# Nanobody design against NAD(P)H-quinone oxidoreductase subunit O

The target, from Cyanobacteria bacterium K_Offshore_surface_m2_239: MADFSVSLKKGSLVRLNPEAYRGSLEAGASDAEVPAYVLEGPGDILLVKGEHAQIRWRRPVPDVWLRLDQLQPWQP

The starting nanobody (VHH): EVQLLESGGGLVQAGDSLRLSCAASGRTFSIGAMGWFRQAPGKEREFVAAINRRGGRTYYADSVKGRFTISRDNAKNTVYLQMNSLKPEDTAIYYCAAIDKGLVAAFSNENNLNYWGQGTQVTVSS

Backbone model:
Amino acid sequence: MADFSVSLKKGSLVRLNPEAYRGSLEAGASDAEVPAYVLEGPGDILLVKGEHAQIRWRRPVPDVWLRLDQLQPWQP
Amino acid sequence: EVQLLESGGGLVQAGDSLRLSCAASGRTFSIGAMGWFRQAPGKEREFVAAINRRGGRTYYADSVKGRFTISRDNAKNTVYLQMNSLKPEDTAIYYCAAIDKGLVAAFSNENNLNYWGQGTQVTVSS
């Protein structure tokens, strides 16, 4: 049975959903190249506010806010 | 480090056009996407427009789409907002904003933006 009810919340591990990100307003406003650490994950959700989550990547980079609908669960 | 300075605001009548400029100085090599937010009296600051580092991709809030055009001149480290068919509801302080290059972050979420100008007032009278 496919589980489509998985929700992203504080503490969730995520990676970028490249299909949801491609062609989006956010992708058009950002640099064209998405780093591997974003595509592969994991990132930790630190906070959720509205349609955005604050993400901490496992790299020495700033925490950033990304849209929840452009993220997906990270799977080892 | 990076400083953003807006200019070109003023008082105009409905239907008029106005062009805002935002000049970046300092460590401008590190700047990625740039764009504009605005804040009307008594309202939250809202996203207006963004342009990517190379200038090939632009995005607009629905309320300004078709009327406003964002562009940038990287040789001058300057971003522009051409505002046409202005309406009284466009009255606001317009802020230039920028994000460090290489970050994947929602430009429309103001918490991602590393650099902000002081703002320039645009007032559109009926």

## The site

The site comprised the target's Y21 to V38 stretch of helices and loops, and strands bearing H52 and V64 to R67. The binder's CDR2 lay against the first region, with Y59 on target S24, L25 and G28, and R53 salt-bridged to target D31. CDR3 spanned both regions.

All structures and effects on binding came from computational prediction, not laboratory tests. Numbering is sequential along each chain rather than by an antibody scheme. Mutations are in the binder, and each mutant was compared with the incumbent, the best design up to then.

## The target's A29 and the middle of CDR3

Our model estimated that A33T did not change binding. In CDR1, alanine had only grazed the target's A29. Threonine packed against it and hydrogen-bonded to its backbone, but these additions did not displace the starting design.

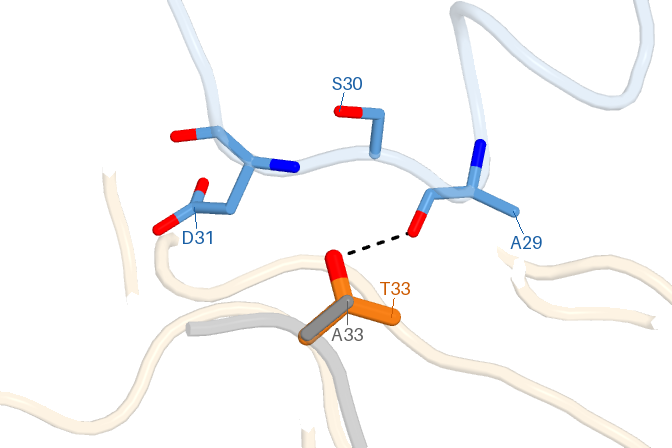
A33T beside target A29, S30 and D31, with the old side chain gray, the new one orange and target residues blue. The close-ups each come from a single predicted structure, whose polar contacts are dashed; some don't hold up in repeat predictions, and the text doesn't count them.

Predicted binding after V104L+F107Y was reduced. V104 had rested on the target's Y21 and V34, and leucine also reached target P35 and L66. Y107 only brushed the target, while binder R53 gained a backbone hydrogen bond with target D31. Leucine may have crowded a hydrophobic patch better sized for valine, though this pair alone could not show that.

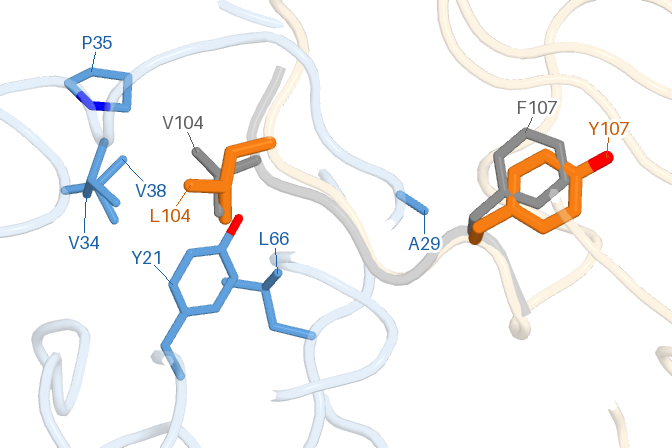
V104L+F107Y with target Y21, A29, V34, P35, V38 and L66.

Variant A106K behaved in the model as a severely compromised binder. A106 had formed a backbone-to-backbone hydrogen bond with the target's W65, and with lysine no reliable complex emerged. Such pairing holds the chains close, probably leaving little room for a long, charged side chain.

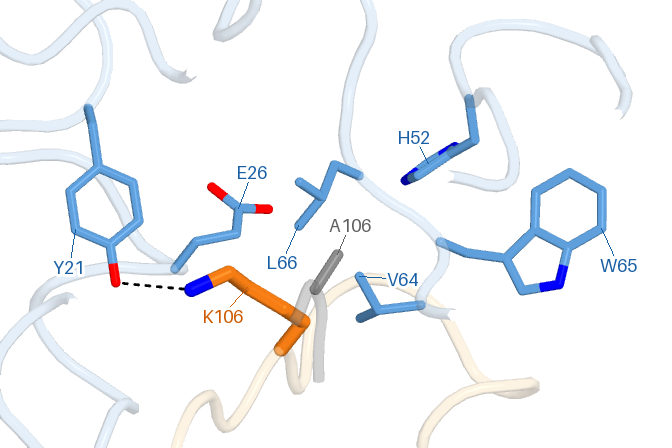
A106K among target Y21, E26, H52, V64, W65 and L66.

## CDR2 and the target's L25

The model estimated that A50I left binding about the same. Alanine had made no consistent contact, whereas isoleucine just reached the target's L25 and A29, and binder F107 settled against that A29. There seemed to be room for hydrophobic bulk but little reward, so A50 stayed.

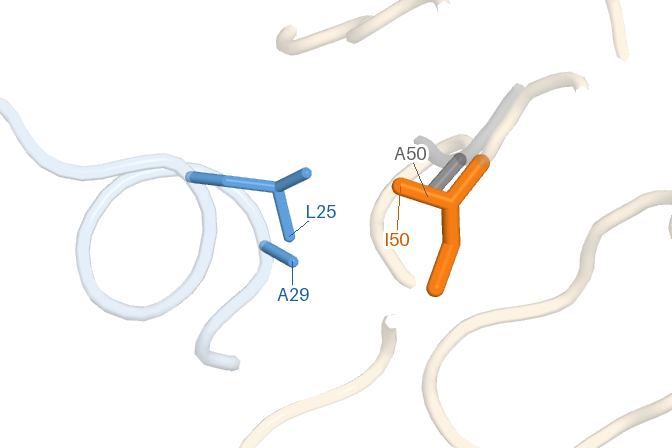
A50I near target L25 and A29.

Computed binding after Y59S was essentially unchanged. Tyrosine had hydrogen-bonded to the backbone of the target's S24 and covered S24, L25 and G28. Serine only skimmed L25, and binder N111 lost its packing on target W65. The contacts did not explain why these losses cost so little. The incumbent kept its tyrosine.

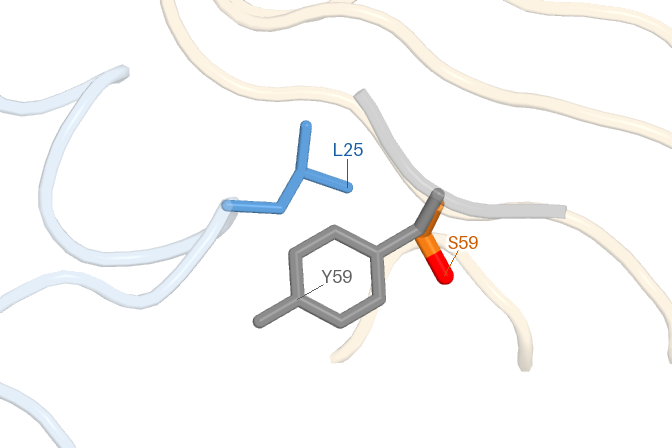
Y59S beside target L25, with the old binder laid onto the new pose.

## CDR3 and the target's hydrophobic surfaces

Variant V104T+N112L was predicted to be a far poorer binder, with no dependable placement on the target. Threonine has roughly valine's shape but would bring a hydroxyl to the target's Y21 and V34. Leucine could not reproduce a side-chain hydrogen bond from N112, which had bonded to the backbone of target W65. Either could have been responsible.

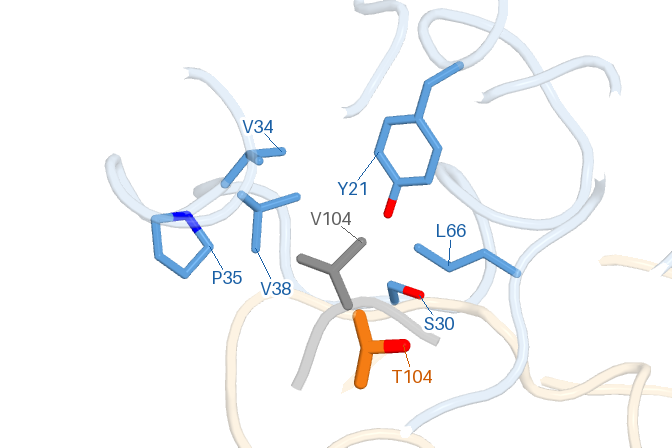
V104T near target Y21, V34, P35 and L66, with the variant laid onto the earlier pose.

Our model estimated that G102N+A105Y greatly diminished binding. A105 had packed on the target's V64 and made a backbone hydrogen bond with target S30. Tyrosine kept neither, touching target E26 and V64 to L66 only lightly, and position 102 remained marginal. The ring may have been too large, or the loop may have needed glycine's flexibility.

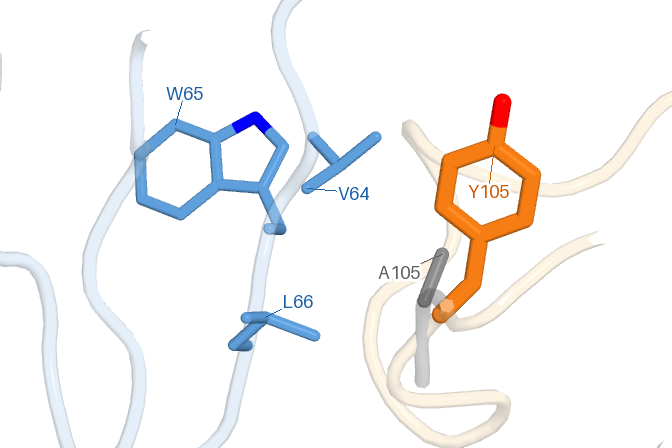
A105Y against target V64, W65 and L66.

## Around the target's G28 to D31

Predicted binding after Y59Q+K101Y fell sharply, and the model could not settle on a pose. The pair removed the ring lying over the target's S24 and L25, along with a positive charge at the fringe of target D31. Since serine had been tolerated at 59, losing the ring seemed an incomplete explanation.

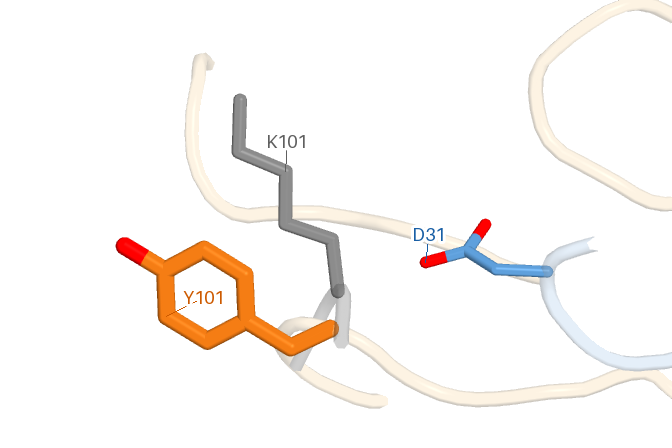
K101Y near target D31, with the variant laid onto the earlier pose.

Variant N52E+G102D behaved as a much weaker binder in the model, again without a credible pose. N52 had grazed the target's G28 and A29, and G102 its D31 and P35. Two new carboxylates near the acidic D31 could have been repelled, although added bulk was another possible cause.

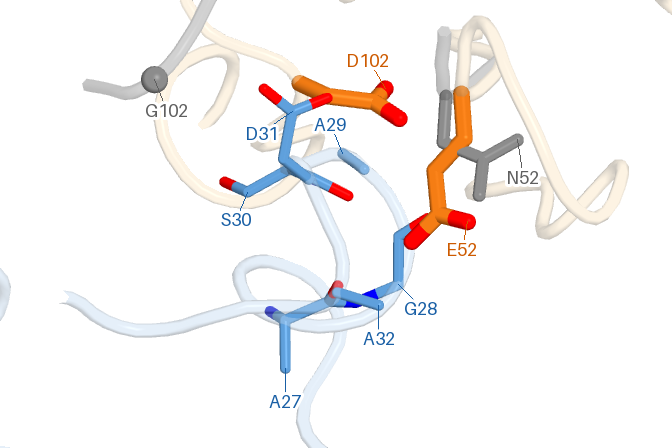
N52E+G102D along target A27 to A32, with the variant laid onto the earlier pose.

## CDR3 between the target's helices and strands

The model estimated that F107Y alone did not change binding. A faint contact with the target's A29 gave way to one with its E26, and binder N111 came off target W65. The mutation was not kept, but its neutrality pointed to V104L as the likelier liability in V104L+F107Y.

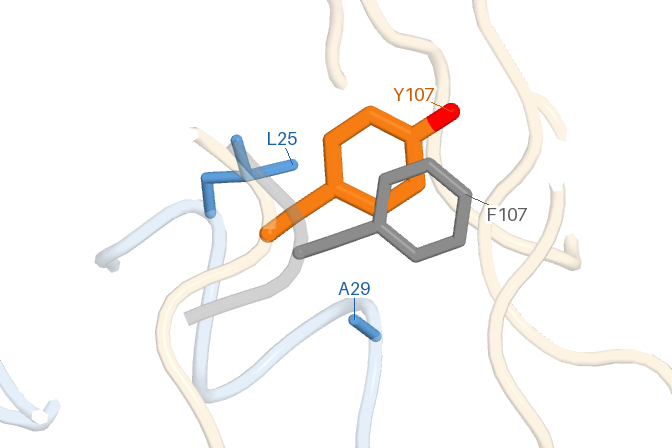
F107Y near target L25 and A29.

Computed binding after I51V+A106Y was greatly reduced. Position 51 had no stable contact before or after. Y106 packed on the target's Y21, E26, H52, L66 and R67, and hydrogen-bonded to target Q70 and the R67 backbone. However, the backbone pairing with target W65 disappeared, as did binder N109's packing on target H52. Together with A106K, this suggested that 106 needed to be small, although I51V was never tested separately.

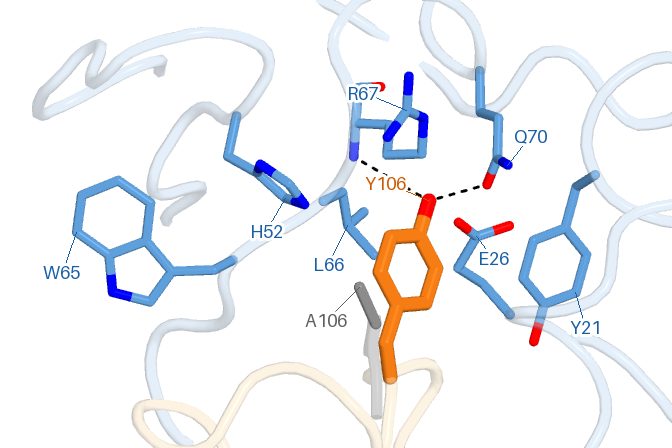
A106Y among target Y21, E26, H52, W65, L66, R67 and Q70.

Variant G102A+L103W was predicted to be a weaker binder. Leucine had sat on the target's V64, whereas tryptophan lay on its V61 and P62. Position 102 lost its light contacts, and binder R54 gained a salt bridge with target D31. Either the larger aromatic or the loss of glycine may have unseated the loop.

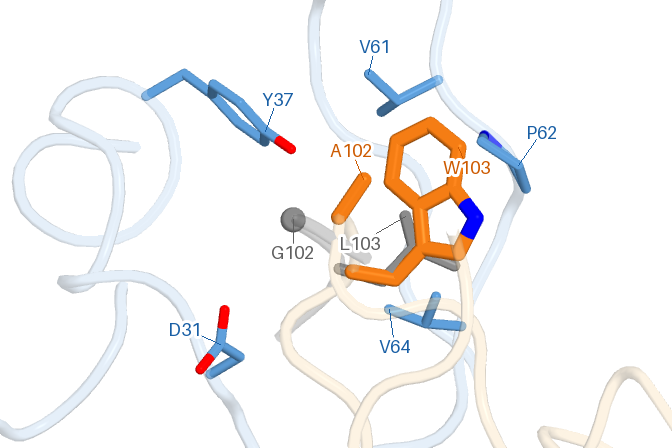
G102A+L103W with target D31, Y37, V61, P62 and V64.

## The target's H52 and W65

Our model estimated that N111M diminished binding. Both asparagine and methionine packed on the target's W65, so the contacts offered no explanation. A short polar side chain may have better supported this turn of CDR3.

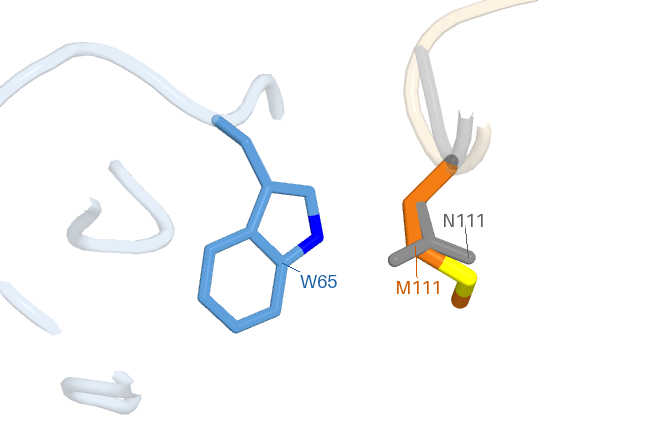
N111M against target W65.

Predicted binding after G32F+N109L dropped steeply, leaving no trustworthy pose. G32 in CDR1 had been just within reach of the target's D31, and N109 had packed on its H52 and W65. Phenylalanine may not have fitted in glycine's place, but the effects of the two mutations could not be separated.

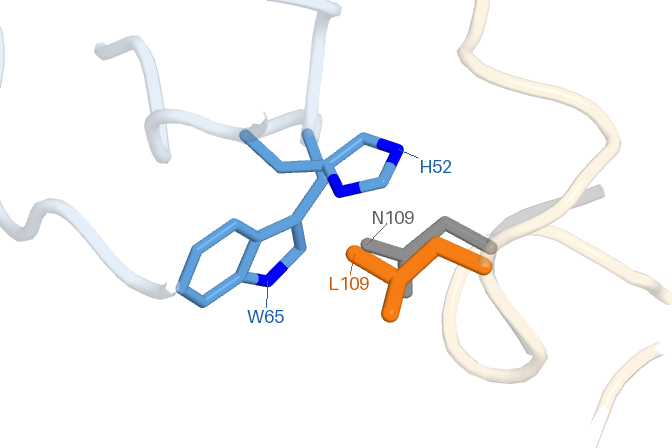
N109L beside target H52 and W65.

Variant N109P behaved in the model as an improved binder and became the incumbent. Proline gave up asparagine's contacts with the target's H52 and W65, and the pose shifted. Binder N112 also left W65. In exchange, binder G102 paired backbone to backbone with target S30, A106 packed on target L66, and A50 met target L25. Proline restricts the backbone, so it may have favored a CDR3 shape that seated other residues better.

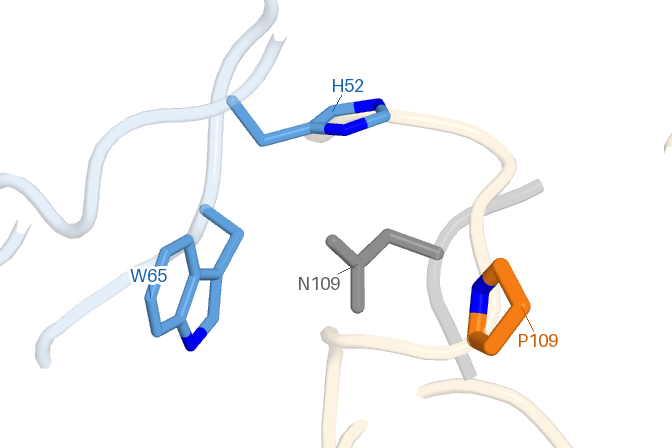
N109P beside target H52 and W65.

## The target's L25 and the CDR1 side

The model estimated that Y59Q, added to N109P, greatly diminished binding. Tyrosine had packed on the target's S24 and L25, and glutamine kept only L25. Binder A50 and F107 both lost L25, and G102 lost its bond to target S30. Glutamine apparently disturbed the wider arrangement. Serine's earlier neutrality could reflect its smaller size or the different pose before N109P.

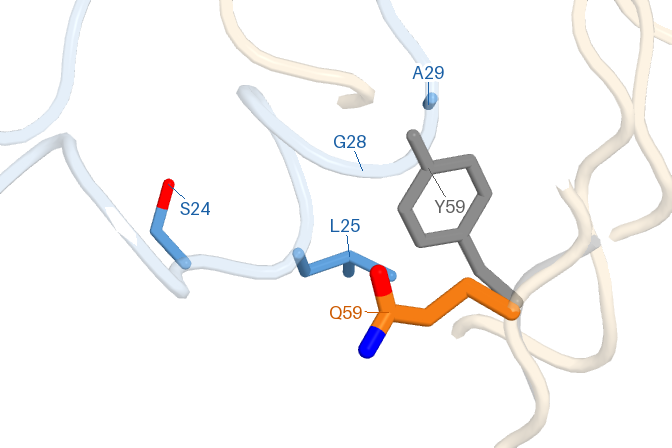
Y59Q near target S24, L25, G28 and A29, with the old binder laid onto the new pose.

Computed binding after F29S+D100E, also added to N109P, was improved, making this mutant the incumbent. Binder position 29 had no lasting target contact in either form, and position 100 only grazed the target's A29 throughout. The one gain was binder R54 packing on target D31. The effect was presumably indirect, and neither mutation could be credited alone.

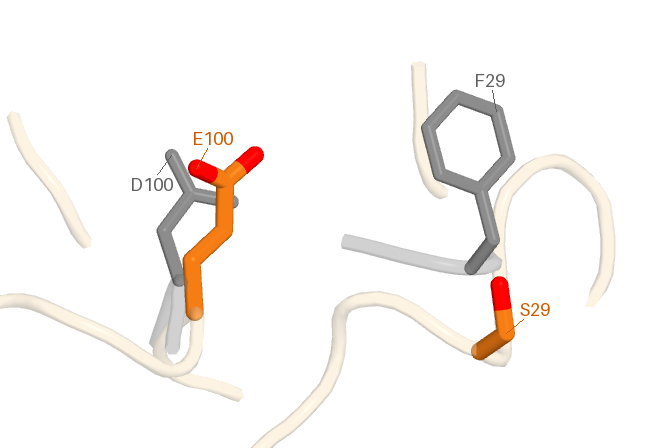
F29S+D100E, with no target residue close enough to be drawn.

## The resulting complex

The best design was F29S+D100E+N109P: EVQLLESGGGLVQAGDSLRLSCAASGRTSSIGAMGWFRQAPGKEREFVAAINRRGGRTYYADSVKGRFTISRDNAKNTVYLQMNSLKPEDTAIYYCAAIEKGLVAAFSPENNLNYWGQGTQVTVSS

It was predicted to bind far better than the starting nanobody, with a confidently modelled interface, although none of its mutated residues packed on the target.

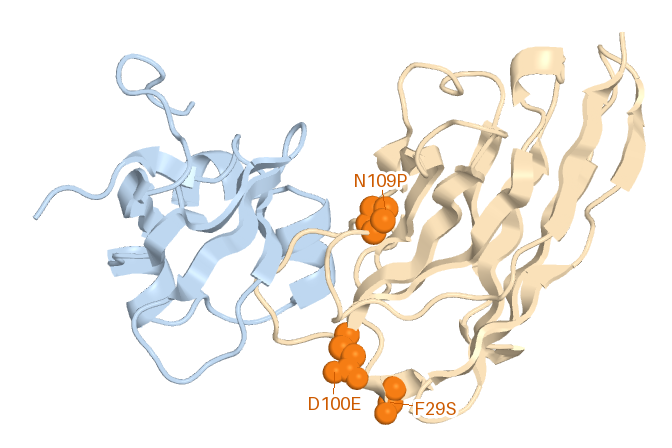
The whole final complex, with the target pale blue, the binder pale orange and side chains that differ from the start as orange spheres.

## What the target wants

The predictions favored a CDR3 that met the target backbone to backbone. Binder G102 and L103 hydrogen-bonded to target S30, and A106 paired with target W65 while packing on L66. Glycine at 102, alanines at 105 and 106, and proline at 109 appeared to suit this arrangement. Valine at 104 supplied a compact hydrophobic contact with target Y21 and V34.

Nonpolar surfaces from binder F47, A50, Y59 and F107 covered the target's L25, with Y59 and R57 hydrogen-bonding to the backbone of target S24 and G23, respectively. On the strand side, binder S108 met target H52, while E110 and N111 both packed on and hydrogen-bonded to target W65. Complementary charges completed the interface, with binder R54 bridging to target D31 and E110 to target K49.

The predictions argued against lysine at 106, methionine at 111 and glutamine at 59. Less certainly, because the mutations came in pairs, they disfavored extra bulk from 102 to 106, a polar residue at 104 and acids near the target's D31. Overall they favored preserving CDR3's close backbone fit over adding side-chain contacts.